Target, a bAvd-like domain-containing protein from the Patescibacteria group: MIDQLIIFQKIYDLYLYTHRMVARFPKAQRFLLSNALLKTNMEMIRLTVIANSKPDRRAEQKKISVNLDLFRVYVRVAKDVGFLSIKKYGVVAEKINEIGRLLNAWMRVSRL

Starting binder, an antibody Fv: VH: QVQLQQSGAELSKPGASVKMSCKASGYTFTEYAIHWIKQRPGQGLEWIGYIFPEVGSTEYNQNFKDKATLTADKSSSTAYMELSSLTSEDSAVYYCARGSEYFAYWGQGTTLTVSS VL: DIQLTQSPSSLAVSAGDNVTMSCKSSQSLFDEDSQKNALAWYQQKPGQSPKLLIYWASERYSGVPDRFTGSGSGTDFTLTISRVQVEDLAIYYCHQYLNGDTFGGGTKLEIK

The predicted pose of the binder on its target:
């Protein structure tokens, strides 16, 4: 079941966190950066569901990795432009890093 | 196993500076913030500040902005705190701790004694 | 600045007793991004570093006995120790990590 997959749970939780976080971005720039963050995270959710439904999931797992890297860059942009404090950046970075470790472990396991 | 190993006890004179270290092992150093906490003898805990080694960003307690300087060396997985213009009020145990929020891992502490 | 007030400052009990200590915050500790209260409890035994007991107000850290219970929300938080043991001799600190980092003044627990 997709709900039993730990990486899915962490990506899903990251989406919920991100959704609340971007609601506090300044309205003038919220549209572009907030959309990039949410869309990238939603794509990771989609790709995880697809990867879990297939015997050969390597292509989807690579795309999840690319989207995770993009999400990291967008969070750094949010920090650099002052939408996130350094502390909140660190909190999100730790969540991203955990997902990265889970993704690496999942990619090493061939029989899922 | 996550460990934070701090440098040994320091004895310093008023007006001098001291630099102490916190060496991290058992995890990827750049992925977590390192916080520094002061505890005077028989007193509670006081937060000094943190560094996020990935980007080198720091934030300080207002009371320590002109006292403490936090740095990190990614190649040695070591965080540093320098205390300047030492006074007797700086005599304390100083801890490093890991986390952006709550602190699950603490160093053993470095005792600083400032005396003439 | 968020201030934390711990009470009592000290107490002495017999082994086997149940104890309760309080941590009160000058502001709500509810973190809208995490949907949890940003409050932790630490135990510091004589001559030792602090050790994490409870995080997010009520979540027990790995390896912490279930006789340690954190509760509360908003501004009022409680650490309860059931069936206190001799090794529980320590000072207990609360810590807020919502905005900056602040520790309470501590509650010293003595066992007779």
């Amino acid at each position: 079941m997709i709900d039993q997959l730990i990486i899915f749970q962490k990506i899903y939780d990251l989406y919920l966190y991100t959704h609340r976080m971007v609601a506090r971005f300044p309205k003038a720039q919220r549209f572009l950066l907030s959309n990039a963050l949410l869309k990238t995270n939603m794509e990771m959710i989609r790709l995880t569901v697809i990867a879990n439904s297939k015997p050969d999931r390597r292509a989807e797992q690579k795309k999840i990795s690319v989207n995770l890297d993009l999400f990291r860059v967008y969070v750094r942009v949010a920090k650099d432009v002052g939408f996130l404090s350094i502390k909140k950046y660190g909190v999100v970075a730790e969540k991203i890093n955990e997902i990265g470790r889970l993704l690496n472990a999942w990619m090493r396991v061939s029989r899922l | 196993q996550v460990q934070l190993q701090q440098s040994g006890a320091e004895l310093s004179k008023p007006g001098a500076s001291v630099k102490m270290s916190c060496k991290a092992s058992g995890y990827t150093f750049t992925e977590y913030a390192i916080h520094w906490i002061k505890q005077r003898p028989g007193q509670g805990l006081e937060w000094i500040g943190y560094i996020f080694p990935e980007v080198g960003s720091t934030e300080y307690n207002q009371n320590f902005k002109d006292k403490a300087t936090l740095t990190a060396d990614k190649s040695s997985s070591t965080a540093y705190m320098e205390l300047s213009s030492l006074t007797s009020e700086d005599s304390a145990v100083y801890y490093c701790a890991r986390g952006s929020e709550y602190f699950a891992y603490w160093g053993q502490g470095t005792t600083l004694t400032v005396s003439s | 600045d968020i201030q934390l007030t711990q009470s009592p400052s000290s107490l002495a009990v017999s082994a086997g007793d149940n104890v309760t200590m309080s941590c009160k915050s000058s502001q709500s500790l509810f973190d809208e991004d995490s949907q949890k209260n940003a409050l932790a409890w630490y135990q510091q035994k004589p001559g030792q570093s602090p050790k994490l007991l409870i995080y997010w107000a009520s979540e027990r850290y790995s390896g912490v006995p279930d006789r340690f219970t954190g509760s509360g929300s908003g501004t009022d938080f409680t650490l309860t120790i059931s069936r206190v043991q001799v090794e529980d001799l320590a000072i207990y600190y609360c810590h807020q990590y919502l905005n900056g980092d602040t520790f309470g003044g501590g509650t010293k627990l003595e066992i007779k």

The site is helical and rich in basic residues. The antibody's heavy chain meets target I86, K87, Y89, G90, V91, A93, E94, N97 and R101, while its light chain meets Y17, R20, M21, R24, K87 and K88. Numbering is sequential along each chain, and residues without a chain label belong to the target. All structures, and all judgments of whether binding rises, falls or holds, are computed rather than measured.

## Candidate 1: heavy-chain S57R

Introducing heavy-chain S57R greatly lowers predicted affinity. The serine in CDR-H2 rests against I86, whereas the arginine variant yields no reliable model of the complex. A long, positive side chain plausibly fits poorly beside this hydrophobic residue and nearby K79. The starting design remains the running best.

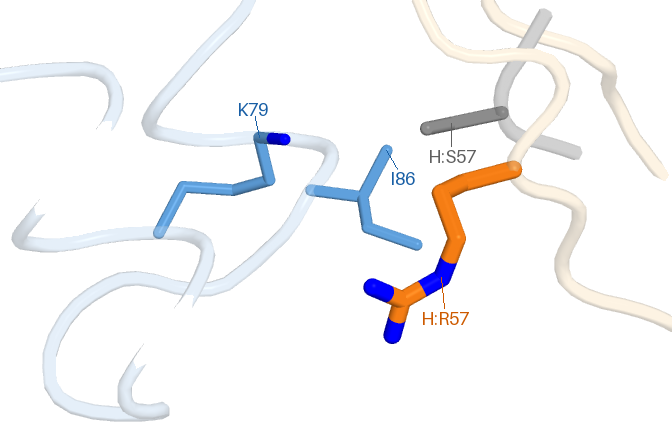
Heavy-chain S57R near K79 and I86, with the old side chain gray, the new one orange and target residues blue. The close-ups each come from a single predicted structure, whose polar contacts are dashed; some don't hold up in repeat predictions, and the text doesn't count them.

## Candidate 2: heavy-chain E54I

Heavy-chain E54I is predicted to reduce affinity. The CDR-H2 glutamate hydrogen-bonds to Y89. Isoleucine has no polar group to do so and only grazes the ring, which probably explains the loss. It is discarded.

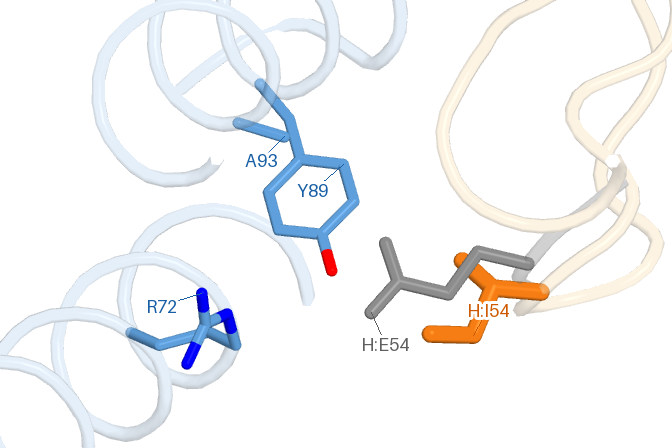
Heavy-chain E54I with R72, Y89 and A93.

## Candidate 3: heavy-chain S57A + light-chain Q35L

Predicted binding after heavy-chain S57A + light-chain Q35L is stronger. The alanine touches I86 more lightly than serine, while the CDR-L1 leucine lies against R20 as glutamine did, perhaps suiting the arginine's hydrocarbon stem better.

Elsewhere, heavy-chain E54 gains a salt bridge to R72 and light-chain D33 a hydrogen bond to the M21 backbone, while light-chain E32 loses its backbone bond to R20. Neither substitution can be credited alone. Both enter the running best.

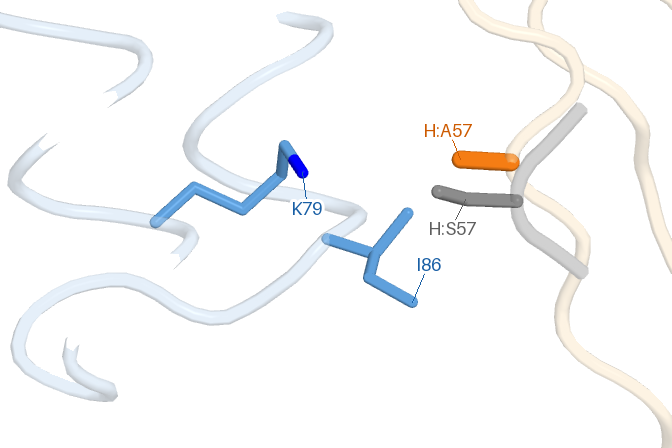
Heavy-chain S57A with K79 and I86.

## Candidate 4: light-chain D33V + L35E

Light-chain D33V + L35E makes the modelled antibody bind worse. Valine keeps the aspartate's packing on Y17 and M21 and its backbone bond to R20, but gives up salt bridges to R24 and K88 and the hydrogen bond to M21. The glutamate adds a salt bridge to R20. More ion pairs are lost than gained, though replacing the leucine could also be the cost. The pair is dropped.

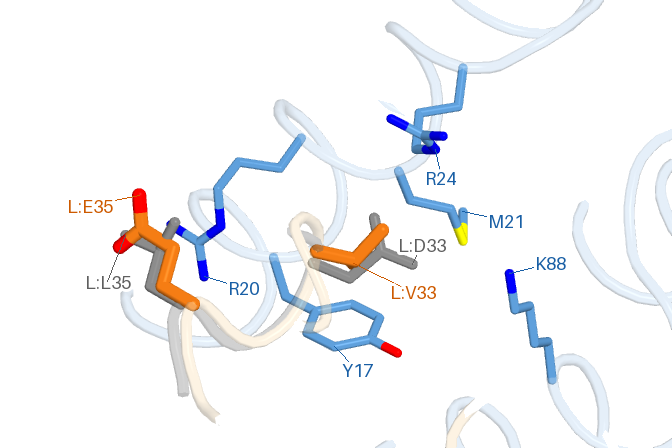
Light-chain D33V + L35E with Y17, R20, M21, R24 and K88.

## Candidate 5: heavy-chain S100F + light-chain S34L

Introducing heavy-chain S100F + light-chain S34L sharply lowers computed affinity. The CDR-H3 serine sits against G90 and V91 and hydrogen-bonds to E94 through both backbone and side chain. Phenylalanine retains only the G90 contact. The light-chain leucine packs against Y17, which its predecessor scarcely reached.

Heavy-chain E31 and Y32 also lose hydrogen bonds to N97 and R101, suggesting that the ring pushes the heavy chain off the helix. Neither substitution is kept.

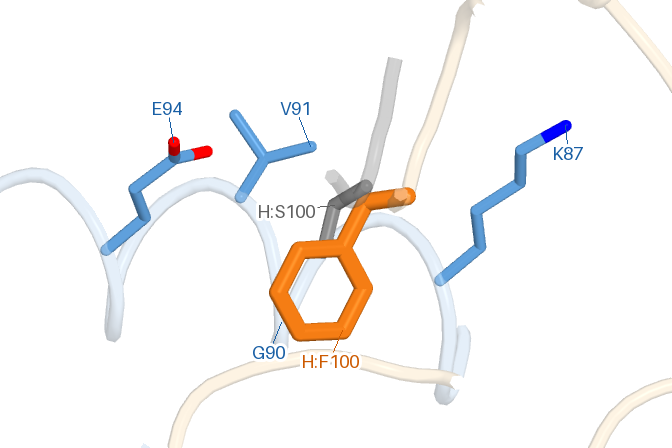
Heavy-chain S100F with K87, G90, V91 and E94.

## Candidate 6: heavy-chain G99L + light-chain Y97E

Heavy-chain G99L + light-chain Y97E is predicted to reduce affinity substantially. The CDR-L3 glutamate keeps the tyrosine's backbone bond to K87 and adds packing there. The CDR-H3 glycine brushes E94, but leucine finds no stable contact.

Neighboring heavy-chain S100 loses its V91 contact and backbone bond to E94, and heavy-chain E54 switches from R72 to R76. Replacing a flexible glycine may distort the loop, although removing the tyrosine could contribute. The running best stands.

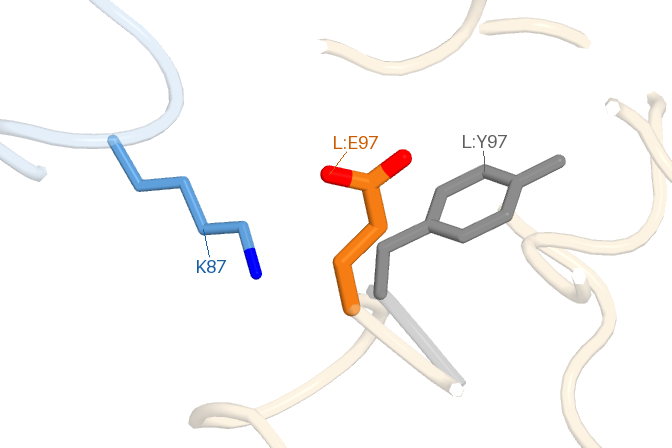
Light-chain Y97E beside K87.

## Candidate 7: light-chain E32G + D33E

Modelled binding after light-chain E32G + D33E is weaker. Glycine removes the salt bridge from light-chain position 32 to R24. The new glutamate preserves most of the aspartate's contacts, including both salt bridges, but not the hydrogen bond to M21. The lost charge or a looser loop may be responsible, and the pair is set aside.

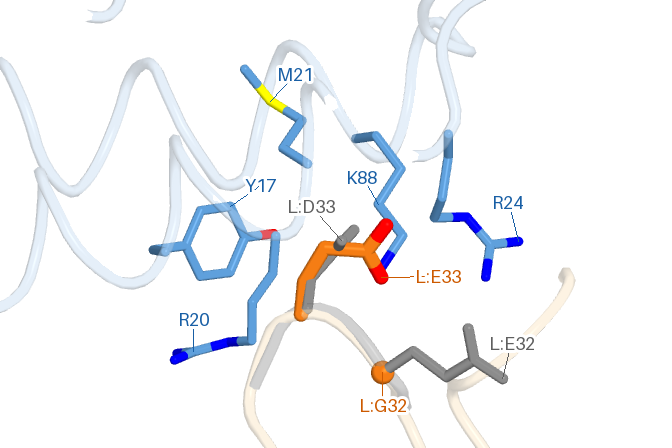
Light-chain E32G + D33E with Y17, R20, M21, R24 and K88.

## Candidate 8: heavy-chain F52L

Heavy-chain F52L makes the antibody a better predicted binder. In the running best, this CDR-H2 phenylalanine contacts Y89 and A93; leucine instead meets I86, Y89 and G90. Heavy-chain S100 gains a hydrogen bond to the G90 backbone.

The smaller, branched side chain appears to fit the helix more closely, enough to outweigh losing the heavy-chain E54 bridge to R72 and the light-chain D33 bond to M21. This candidate becomes the running best.

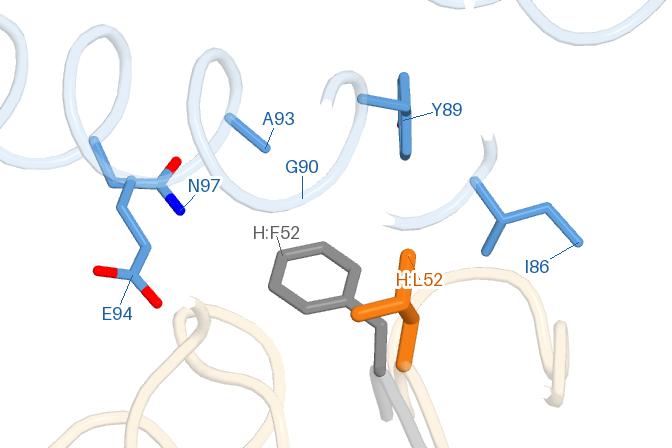
Heavy-chain F52L with I86, Y89, G90, A93, E94 and N97.

## Candidate 9: heavy-chain E101D + light-chain L35Q

Introducing heavy-chain E101D + light-chain L35Q lowers expected affinity. The CDR-H3 glutamate packs against V91, which aspartate, one carbon shorter, hardly reaches. The restored glutamine still contacts R20, and light-chain E32 regains its backbone bond there. Reduced nonpolar contact at either position could explain the result. Neither change is retained.

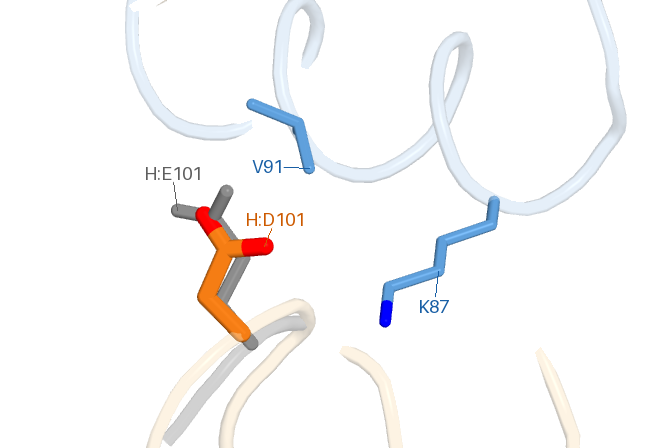
Heavy-chain E101D with K87 and V91.

## Candidate 10: light-chain D33Y

Light-chain D33Y is predicted to be roughly neutral. Tyrosine keeps the contacts with Y17, R20 and M21, and packs against R24 and K88 in place of the salt bridges. Light-chain E32 also gains packing on R24.

Negative charge therefore seems dispensable here if a broad ring compensates, something the valine of candidate 4 may be too small to do. The running best keeps aspartate.

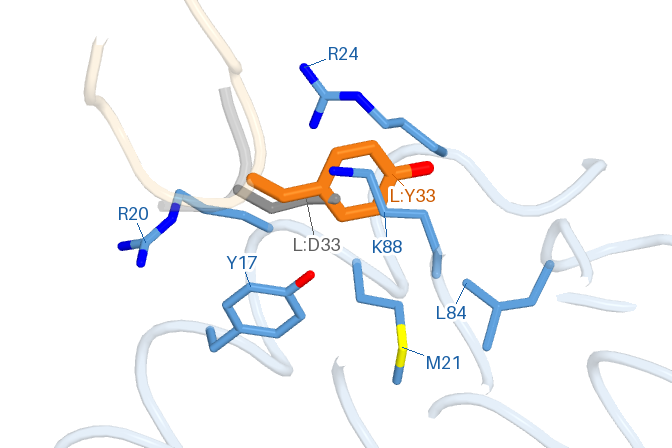
Light-chain D33Y with Y17, R20, M21, R24 and K88.

## Candidate 11: heavy-chain L52I + V55I

Computed binding after heavy-chain L52I + V55I is stronger. The first isoleucine keeps I86 and Y89 but releases G90. The second, also in CDR-H2, extends the valine's packing on R76 and Y89 to K79.

Heavy-chain A33 gains a backbone bond to E94, and heavy-chain E54 recovers its bridge to R72. The loop seems better seated, though the two contributions cannot be separated. Both join the running best.

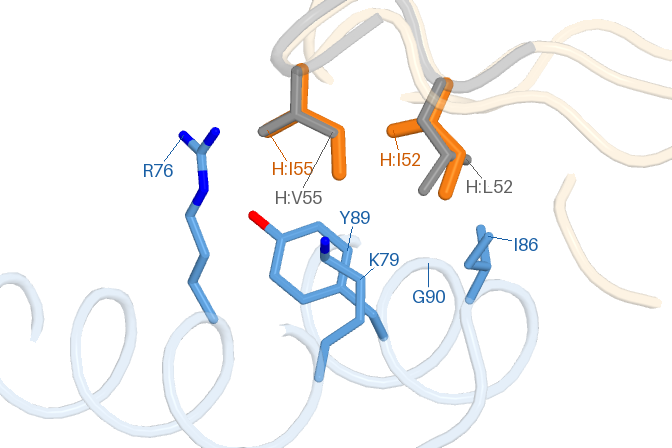
Heavy-chain L52I + V55I with R76, K79, I86, Y89 and G90.

## Candidate 12: heavy-chain S100D + light-chain S34G

Heavy-chain S100D + light-chain S34G makes predicted binding far worse, and no dependable binding pose emerges. The light-chain serine only skims Y17 and R20, whereas the heavy-chain serine hydrogen-bonds to E94. Aspartate would place a negative charge beside that glutamate, so repulsion is a likely cause, although glycine might also loosen CDR-L1. Both serines stay.

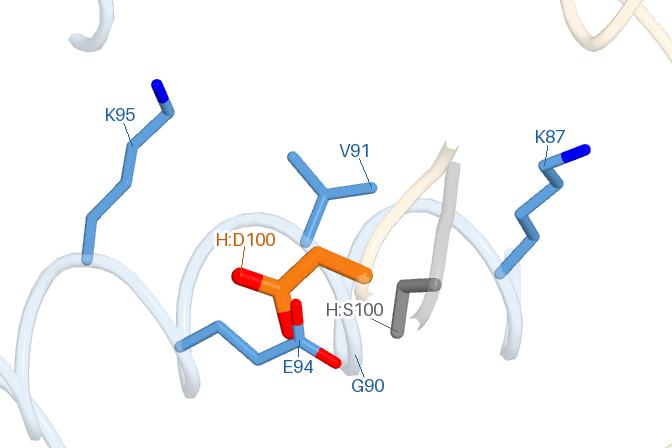
Heavy-chain S100D, laid onto the earlier design's pose, with K87, G90, V91, E94 and K95.

## Candidate 13: heavy-chain Y32F

Introducing heavy-chain Y32F leaves predicted affinity about the same. The CDR-H1 ring still lies against E94, while the hydrogen bond to R101 disappears with the hydroxyl. That bond apparently adds little, perhaps because water can replace it. Tyrosine is retained.

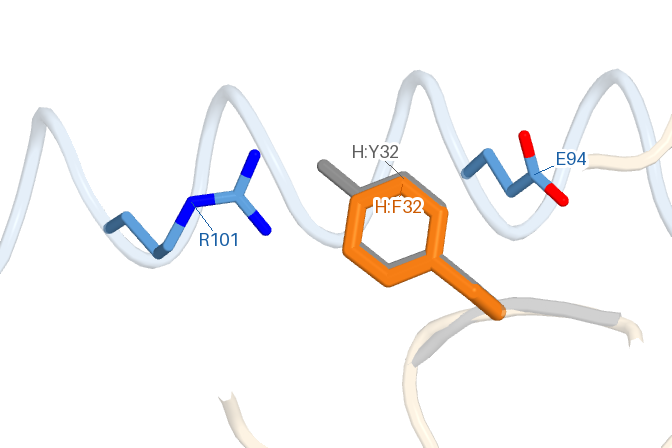
Heavy-chain Y32F with E94 and R101.

## Candidate 14: heavy-chain E54D + I55Y

Heavy-chain E54D + I55Y is expected to reduce affinity. The shorter aspartate loses both R72 and Y89. Tyrosine keeps the isoleucine's packing and adds a hydrogen bond to K79, but heavy-chain I52 and A57 lose contact with I86, and heavy-chain A33 loses its bond to E94.

Together with candidate 2, this suggests that heavy-chain position 54 needs both reach and polarity, though the bulky tyrosine may also displace the loop. The pair is discarded.

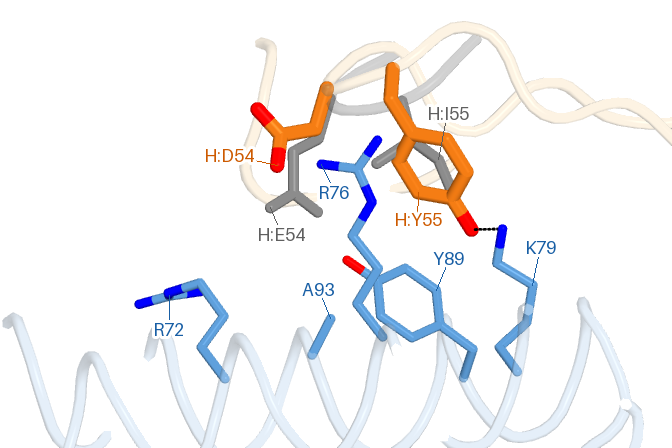
Heavy-chain E54D + I55Y with R72, R76, K79, Y89 and A93.

## Candidate 15: heavy-chain E31N + light-chain G100N

Predicted binding after heavy-chain E31N + light-chain G100N is essentially unchanged. The CDR-H1 asparagine keeps the N97 contacts but forfeits the salt bridge to R101. The CDR-L3 asparagine loses the glycine's backbone bond to K87. Heavy-chain S100 gains a backbone bond to that lysine, possibly compensating, while heavy-chain E59 leaves I86. The running best is unchanged.

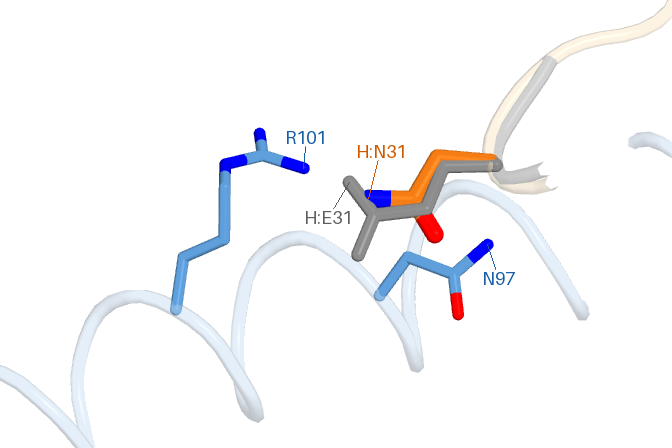
Heavy-chain E31N with N97 and R101.

## The resulting design

The best design is candidate 11, carrying heavy-chain F52I + V55I + S57A and light-chain Q35L. It is predicted to bind far better than the starting antibody, with a confidently modelled interface.

Final sequence: VH: QVQLQQSGAELSKPGASVKMSCKASGYTFTEYAIHWIKQRPGQGLEWIGYIIPEIGATEYNQNFKDKATLTADKSSSTAYMELSSLTSEDSAVYYCARGSEYFAYWGQGTTLTVSS VL: DIQLTQSPSSLAVSAGDNVTMSCKSSQSLFDEDSLKNALAWYQQKPGQSPKLLIYWASERYSGVPDRFTGSGSGTDFTLTISRVQVEDLAIYYCHQYLNGDTFGGGTKLEIK

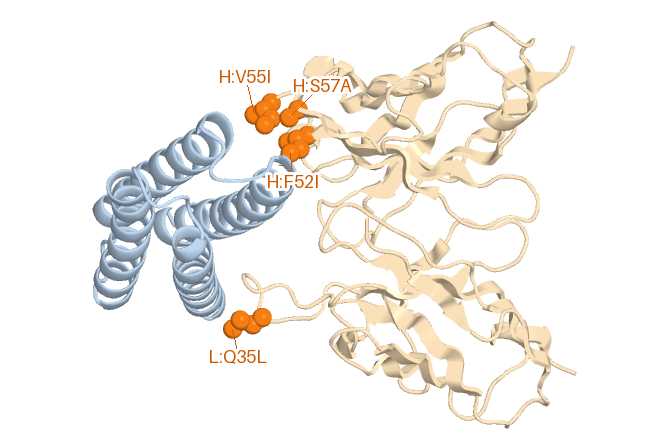
The final complex, with the target pale blue, the binder pale orange and side chains that differ from the start as orange spheres.

## What the target asks of a binder

The predictions favor branched aliphatic side chains at heavy-chain positions 52 and 55, covering I86, Y89 and the stems of R76 and K79, with a small residue at 57. They favor glutamate at heavy-chain 54 to reach R72 and Y89, and an intact heavy-chain G99, S100 and E101 against G90, V91 and E94.

On the light chain, the favored design uses acidic residues at 31, 32, 33 and 101 to meet R24, K88 and K87, and leucine at 35 against R20. Tyrosine is tolerated at light-chain 33, and the heavy chain's bonds to R101 appear individually expendable.

The predictions argue most strongly against arginine at heavy-chain 57 and, on the evidence of paired substitutions, against bulk at heavy-chain 99 or 100 and negative charge beside E94.